Target, the integrase DNA-binding domain-containing protein from Burkholderiaceae: MAGSLWWLLGTVEILLPHEMMETARKPLSDLVIAAAMSRTKIWRMYDSKGLILEIHPSGGKYWRFKYRFGGKEKRLSLGVFPDVKVCEARERRDQARKLLAGGSDPGELRKEERAAQLEQRARQDAAMRFTLDNDGALSLRIGTRRLSLTAAETAELRTFLDATRAVTPRF

Starting minibinder: GMSPEERRKAIIREQIRILKAIVKSLEENLKMLENHPDAGGRYKDQIEYLRELIAALKAKVKELEKELQ

Predicted complex (target, then binder):
């Protein structure tokens, strides 16, 4: 659904004479992007310096940075509109361009960061021992082992533990 | 303050002013893209969209101008 243009009162940029655009590509604005409707196929709007907005049939609006590295054309995802608006998309595009100018593949560095984040989450999840869902089903994690109980099995375990609460493991 | 009718019309006038400024900016953007060598290629969809958007905004301006009469 396109949002109402009326909420943008006072956001219209004023173009001064010395700010006349000398770029090969017109910059996008959040207004133009917000009003864009999905089509039956993916379609694209282009900003500058490799920044592209992909509009998918589902209505999702995805930022891409198109670049070349090692003779291959690549695209890096920079976020989703409107969570990431055009100004931030340009900042992320510029950060990726700096890495590229320095000889690094920004897409490869992103993959390395994601792999490290997934490994950290896996370690955090492996350390968590007990979770209980909204239905009363208990999940246990002890080291790398995982055991899931039904809500009924969890209730049986509670009854047993409550009945043995006074038992202290002493030898 | 203003009567409800005066307040409504003041809002409509401000909306018209903003929409006209947006249309002017979009027409300049469209002209630049239409003159680009890729106008029939990678910019084709963006050009078509800008034409549709400009037409819709101009129609909205005309609708609002009728409400001031």
């Amino acid at each position: 659904m396109a949002g109402s243009l009326w909420w943008l009162l006072g956001t219209v940029e004023i173009l001064l004479p010395h700010e006349m655009m000398e770029t090969a590509r017109k910059p996008l604005s959040d207004l133009v992007i917000a009003a864009a409707m999905s089509r039956t196929k993916i379609w694209r709007m282009y900003d500058s310096k490799g920044l592209i907005l992909e509009i998918h049939p589902s209505g999702g609006k995805y930022w891409r940075f198109k670049y070349r590295f090692g003779g291959k054309e690549k695209r890096l995802s920079l976020g989703v509109f409107p969570d990431v608006k055009v100004c931030e998309a340009r900042e992320r595009r510029d950060q990726a361009r700096k890495l590229l100018a320095g000889g690094s593949d920004p897409g490869e560095l992103r993959k390395e960061e994601r792999a490290a984040q997934l490994e950290q989450r896996a370690r955090q999840d492996a350390a968590m021992r007990f979770t209980l869902d909204n239905d009363g089903a208990l999940s246990l994690r002890i080291g790398t082992r995982r055991l899931s109980l039904t809500a009924a099995e969890t209730a049986e375990l509670r009854t047993f533990l409550d009945a043995t609460r006074a038992v202290t493991p002493r030898f | 303050g203003m009567s409800p009718e005066e307040r409504r019309k003041a809002i409509i006038r401000e909306q018209i002013r903003i929409l006209k400024a947006i249309v002017k900016s979009l027409e300049e953007n469209l002209k630049m893209l239409e003159n680009h060598p890729d106008a029939g290629g990678r910019y084709k969809d963006q050009i078509e969209y800008l034409r549709e958007l400009i037409a819709a905004l101009k129609a909205k301006v005309k609708e609002l101008e009728k409400e001031l009469q």

None of these binders was made or tested, and all structures and binding outcomes are predictions.

## Mutant 1

Changing Gln46 to Met and Tyr49 to Arg was predicted to hurt binding badly. In the binder's second helix, Gln46 had hydrogen-bonded to the backbone of target Tyr46. Tyr49 had lain against target Val32, Ala35, Ala36, Trp43 and Met45, with backbone hydrogen bonds to Val32 and Ala36. The mutant could not be placed reliably, perhaps because methionine lacks the amide and arginine brings charge to a largely nonpolar patch.

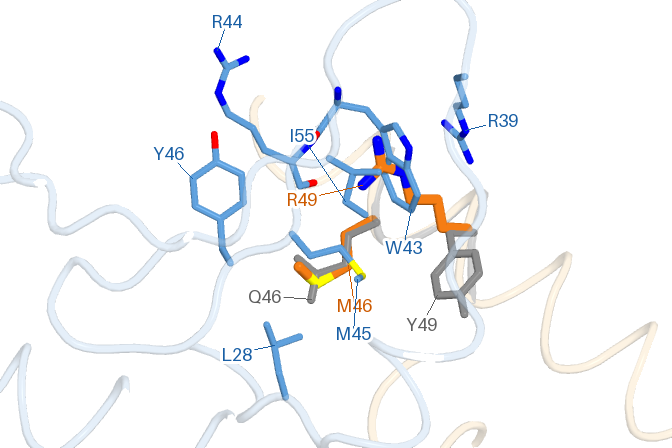
Tyr49 to Arg and Gln46 to Met, overlaid on the parent pose near target Trp43, Met45 and Tyr46, with old side chains gray, new ones orange and target residues blue. In every panel, a dashed line is a polar contact in that particular model; the text goes by what most predictions agree on, which may be fewer bonds.

## Mutant 2

With Tyr49 to His and Val61 to Ile, predicted binding was far worse than for the parent sequence. No dependable pose emerged. Histidine shortened the ring at a central contact, while binder Val61 had made no lasting contact, but the two effects could not be separated.

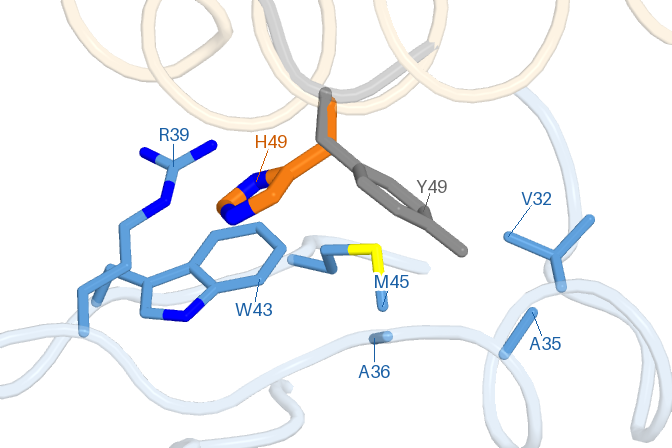
Tyr49 to His, overlaid on the parent pose beside target Val32, Ala36 and Trp43.

## Mutant 3

With Leu33 to Val and Tyr49 to Phe, the binder's modelled hold loosened greatly. Its position on the target became uncertain. Leu33, in the binder's first helix, had no stable contact, so the missing tyrosine hydroxyl, which could bond to the target backbone, was a plausible cause.

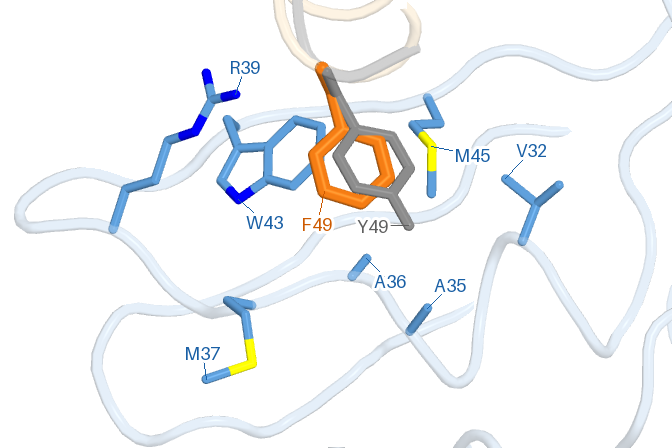
Tyr49 to Phe, overlaid on the parent pose beside target Val32, Ala36 and Met45.

## Mutant 4

When Ser25 to His and Leu57 to Thr were introduced, predicted binding improved greatly. Binder Ser25 had formed no regular contact, whereas histidine reached target Met20, Thr23, Ala24 and Leu31 and hydrogen-bonded to Ser29 and the Met20 backbone. A larger, polar ring probably suited this mixed surface.

Binder Thr57 rested on target Leu5, which leucine had only grazed. The pose also shifted, and binder Asn29 gained a bond to the target's Ala24 backbone. The pair shared the credit, and this mutant became the parent sequence.

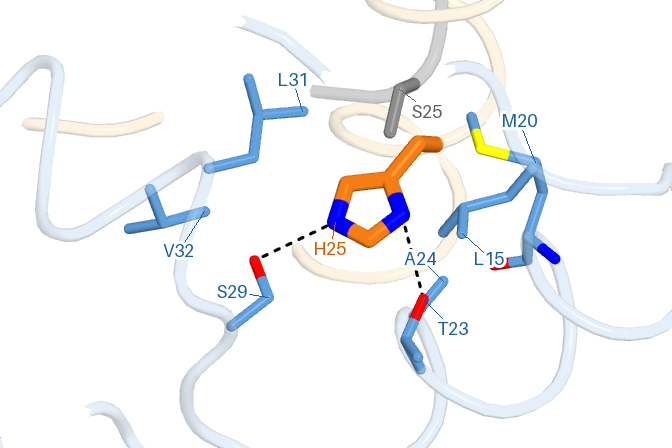
Ser25 to His among target Met20, Thr23, Ala24, Ser29 and Leu31.

## Mutant 5

Once Asn29 to Val and Gln46 to Asn were made, the binder was expected to bind better. Binder Val29 gave up backbone hydrogen bonds to target Ala24 and Lys26 and only brushed Lys26 and Pro27. The shorter amide of binder Asn46 kept the contact with target Met45 and the backbone bond to Tyr46, but lost one to Pro27.

The gain may have arisen elsewhere. Binder Arg42 bonded to target Tyr46, binder Tyr49 to the target's Ala35 backbone, and binder Glu52 formed a salt bridge with target Arg39. Against that, binder Ile18 left target Leu9, and binder His25 left target Ser29 and Leu31. Both substitutions were carried forward.

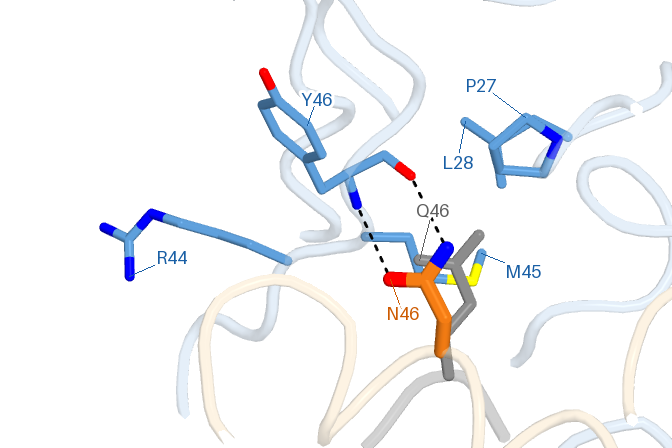
Gln46 to Asn beside target Pro27, Met45 and Tyr46.

## Mutant 6

Leu53 to Ala with Lys60 to Arg sharply weakened predicted affinity. Binder Leu53 had covered target Ala35, which alanine no longer reached, and binder Tyr49 lost its bond to the same residue's backbone. Binder Arg60 gained contact with target Trp6, but this apparently could not offset the lost nonpolar packing.

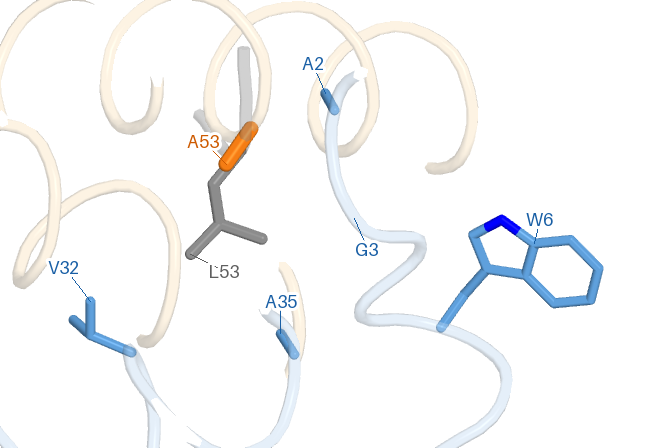
Leu53 to Ala near target Val32 and Ala35.

## Mutant 7

Changing Ile22 to Val and Asp45 to Glu was neutral for predicted binding. The smaller binder Val22 kept target Leu31 but lost Met20. Binder Asp45 had only skimmed target Arg44, whereas the longer glutamate bonded to its backbone and lay against Trp43. Loss and gain may have cancelled, and the parent sequence was kept.

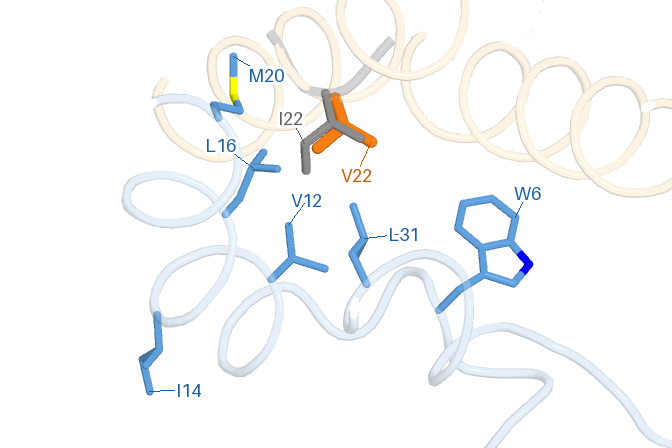
Ile22 to Val near target Met20 and Leu31.

## Mutant 8

The mutant carrying Leu50 to Thr and Ala56 to Ile performed far worse than the parent sequence in the predictions. Binder Leu50 had pressed against target Val32, a contact that the shorter, more polar threonine lost. Binder position 56 had no persistent contact with either side chain, and binder His25 came away from target Met20. Lost hydrophobic packing seemed the likeliest explanation.

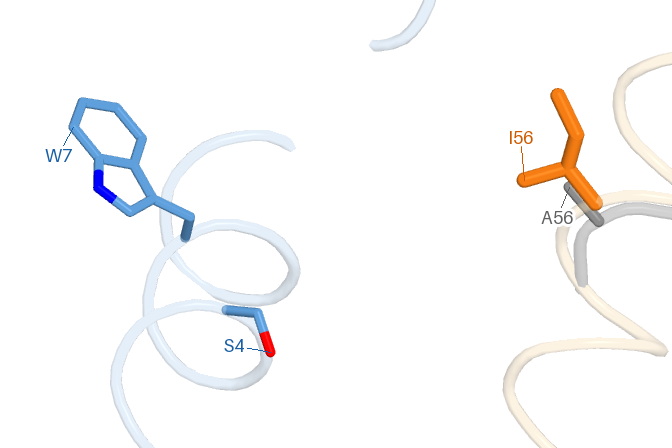
Ala56 to Ile, with target Ser4 and Trp7.

## Mutant 9

With Asp45 to Asn and Glu52 to Gln, the predicted grip on the target slackened severely. No trustworthy pose remained. Binder Asp45 had made only slight contact with target Arg44, but binder Glu52 had paired with target Arg39. Removing both negative charges beside these arginines may have been costly.

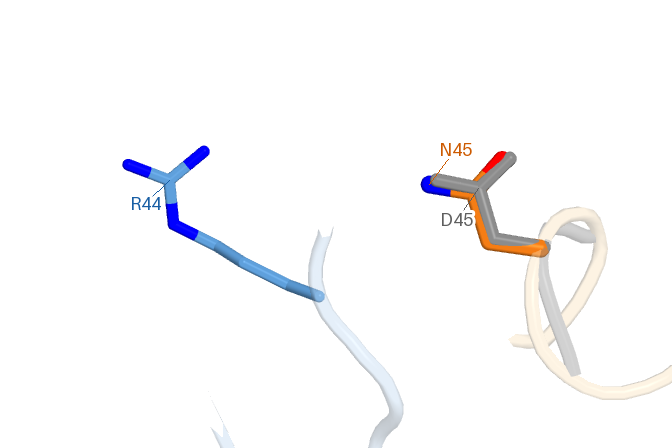
Asp45 to Asn, overlaid on the parent pose beside target Arg44.

## Mutant 10

When Asn46 to Gln and Tyr49 to His entered the parent sequence, predicted binding declined steeply. The binder's placement was unresolved. The substitutions altered neighbors that bonded to the target backbone, one at Tyr46 and the other at Val32, Ala35 and Ala36. Glutamine had served earlier alongside binder Tyr49, so the combination may have been the difficulty.

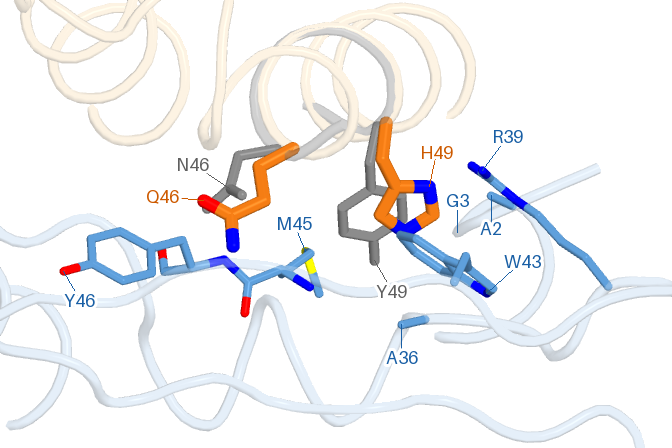
Tyr49 to His and Asn46 to Gln, overlaid on the parent pose near target Trp43, Met45 and Tyr46.

## Mutant 11

With Ile18 to Val and Asp45 to Asn made, the binder was expected to bind about equally well. Binder Val18 met target Val12, where isoleucine had no lasting partner, and binder Asn45 bonded to the target's Arg44 backbone. The parent sequence stayed. Since Asn45 was tolerated here, mutant 9 probably suffered from losing Glu52 or from losing both acids together.

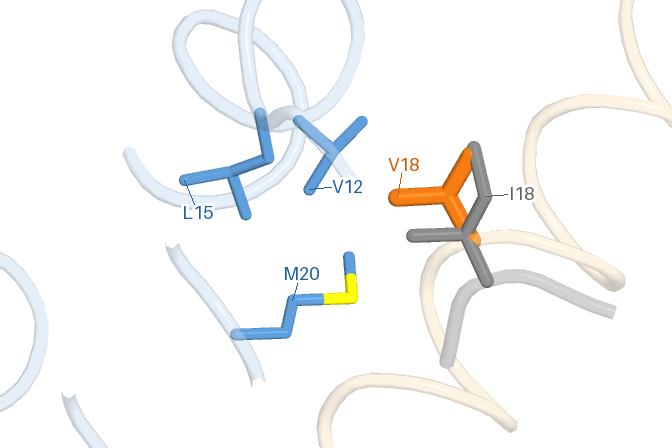
Ile18 to Val near target Val12, Leu15 and Met20.

## Mutant 12

Met32 to Asn with Tyr49 to His improved predicted affinity. Binder Met32 had rested on the target loop at Arg25, Lys26 and Pro27, whereas asparagine hydrogen-bonded to the Ala24 backbone. Binder His49 kept only the backbone bond to target Val32, while packing against Ala35, Ala36, Trp43 and Met45. Binder Asp45 gained target Trp43 and took over the Arg39 salt bridge from binder Glu52. Binder Arg42 lost its bond to target Tyr46.

His49 had accompanied large losses in mutants 2 and 10, so its value appeared to depend on context, possibly on having Asn32 and Asn46 with it. This mutant became the parent sequence.

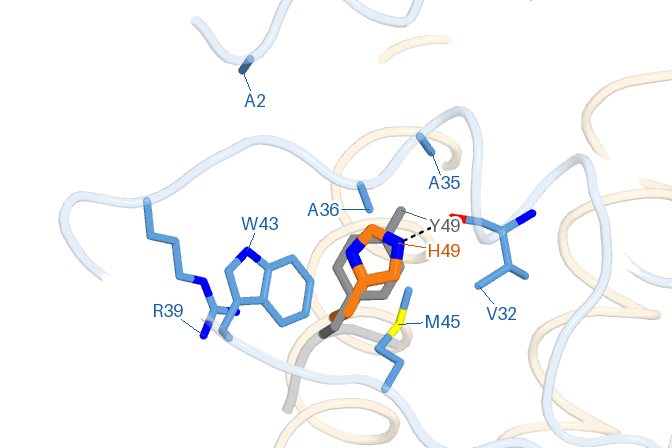
Tyr49 to His among target Val32, Ala35, Ala36, Trp43 and Met45.

## Mutant 13

Changing Asn32 to Thr and Lys60 to Glu was computed to hurt binding heavily. The complex had no reliable arrangement. Threonine may have been too short to keep binder Asn32's bond to target Ala24. Binder Lys60 had lain against target Trp6, and an aromatic face generally suits a cation better than a carboxylate.

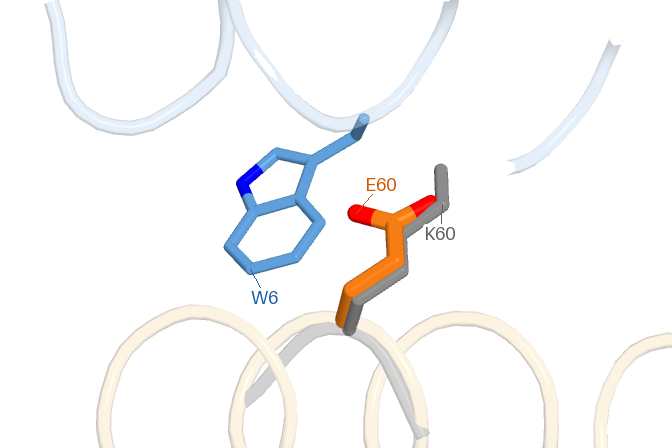
Lys60 to Glu, overlaid on the parent pose beside target Trp6.

## Mutant 14

With Glu28 to Met and Tyr43 to Ile, modelled binding fell far below that of the parent sequence. The binder found no convincing position. Its Glu28 had merely brushed target Ala24, but its Tyr43 had packed against target Pro27 and Tyr46 and bonded to the Asp47 backbone. Isoleucine offers neither ring nor hydroxyl, making it the likelier cause.

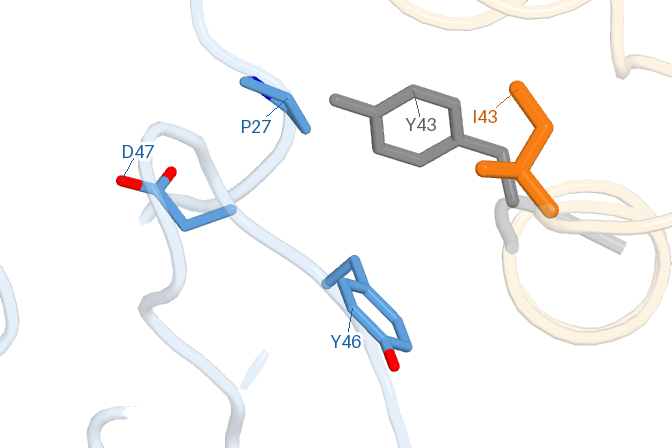
Tyr43 to Ile, overlaid on the parent pose near target Pro27, Tyr46 and Asp47.

## Mutant 15

With His49 to Leu and Lys60 to Gln, the computed hold on the target weakened greatly. The pose was left in doubt. Leucine could not replace binder His49's hydrogen bond to the target's Val32 backbone, and glutamine removed the positive charge beside target Trp6. As with Phe49, a purely nonpolar side chain may have been insufficient.

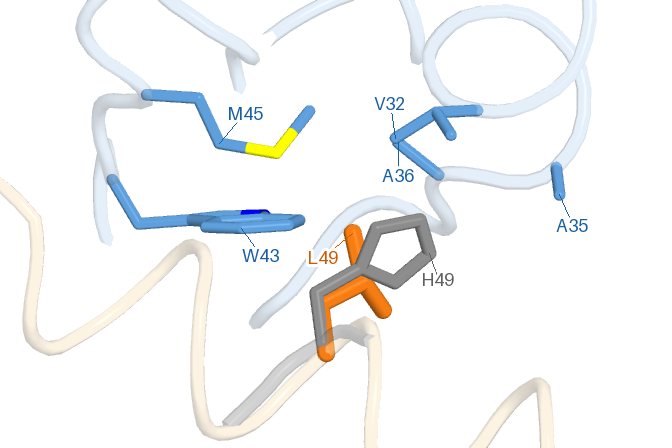
His49 to Leu, overlaid on the parent pose near target Val32, Trp43 and Met45.

## Mutant 16

When Tyr43 to Gln and Glu48 to Tyr were introduced, predicted binding dropped sharply. No well-defined complex resulted. Binder Glu48 had only grazed target Arg39, though replacing it removed a nearby negative charge. Glutamine at binder position 43 could hydrogen-bond but, like isoleucine, lacked a ring to set against target Pro27 and Tyr46.

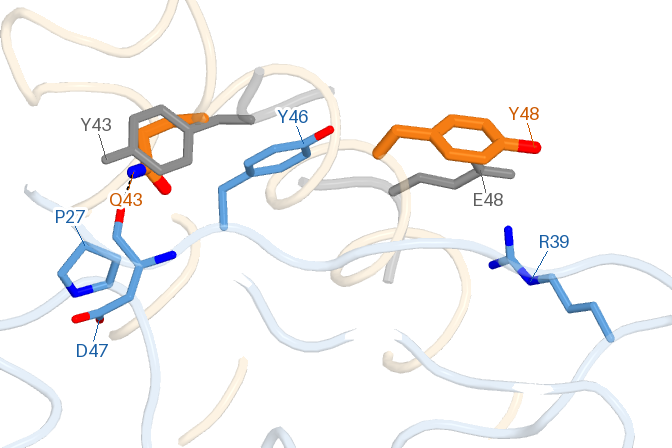
Tyr43 to Gln and Glu48 to Tyr, with target Pro27, Arg39, Tyr46 and Asp47.

## Mutant 17

Once Ala21 to Val and Asn46 to Arg were made, the binder was expected to bind far worse. It could not be positioned with confidence. Binder Ala21 had scarcely reached target Met20. Long, charged arginine probably fitted poorly where binder Asn46 had met target Met45 and the Tyr46 backbone, although valine may have contributed.

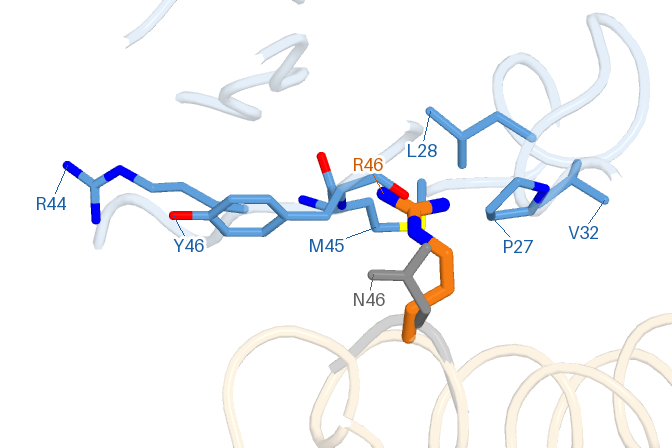
Asn46 to Arg, overlaid on the parent pose near target Arg44, Met45 and Tyr46.

## Mutant 18

Arg42 to Asp with Asp45 to Glu left predicted affinity essentially as it was. The binder's loop residue 42 lay against target Tyr46 with either charge. Binder Glu45 preserved the salt bridge to target Arg39 and the contact with Trp43, and added a bond to the Arg44 backbone. Both positions seemed tolerant, and the parent sequence was retained.

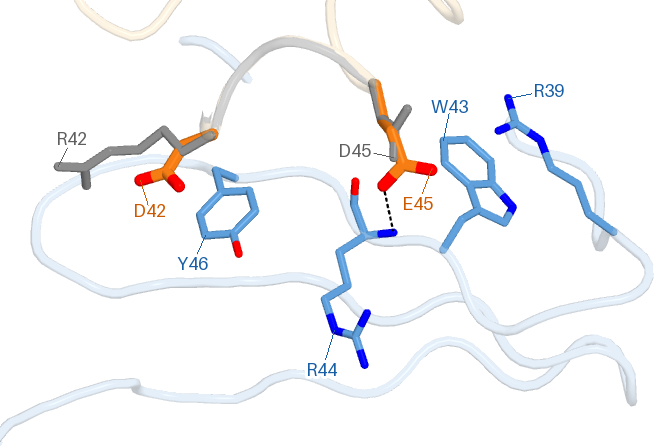
Asp45 to Glu and Arg42 to Asp near target Arg39, Trp43, Arg44 and Tyr46.

## What the predictions favored

Mutant 12 was the best design, with a confidently modelled interface and far better predicted binding than the start. It carried Ser25 to His, Asn29 to Val, Met32 to Asn, Gln46 to Asn, Tyr49 to His and Leu57 to Thr.

Final sequence: GMSPEERRKAIIREQIRILKAIVKHLEEVLKNLENHPDAGGRYKDNIEHLRELIAATKAKVKELEKELQ

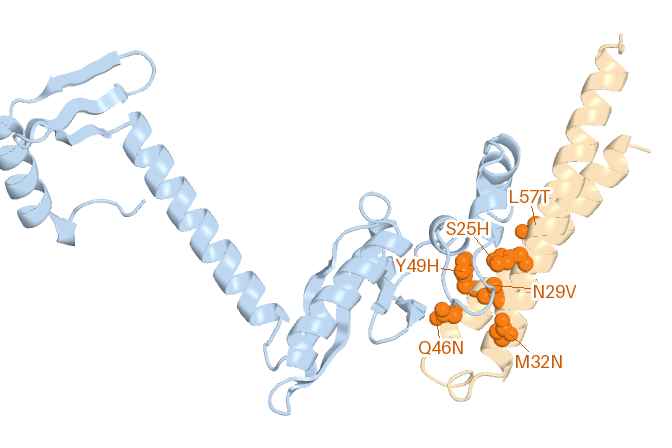
The final complex, with the target pale blue, the binder pale orange and side chains that differ from the start as orange spheres.

Because substitutions came in pairs, the preferences at single positions remained inferences. In the binder's first helix, the predictions favored His25 against target Met20 and Ala24, and an Asn32 amide bonded to the Ala24 backbone. Nonpolar binder residues Leu19, Val29 and Leu33 covered target Leu9, Ala24 and Pro27, respectively.

In the second helix, they favored rings able to hydrogen-bond: Tyr43 against target Pro27 and Tyr46, and Tyr49 or, in a suitable background, His49 between the target's Val32 to Ala36 stretch and its Trp43 and Met45. They also favored a small amide at binder position 46 for the target's Tyr46 backbone, leucines at 50 and 53 for target Val32 and Ala35, an acid at 45 or 52 for target Arg39, and Lys60 beside target Trp6.

Predicted binding suffered in mutants that removed the ring at binder position 43, placed Met or Arg at 46, used Arg, Phe or Leu at 49, shrank Leu50 or Leu53, neutralized 45 and 52 together, or removed the positive charge at 60. Binder positions 18, 22, 42 and 45 appeared to leave the most room for variation.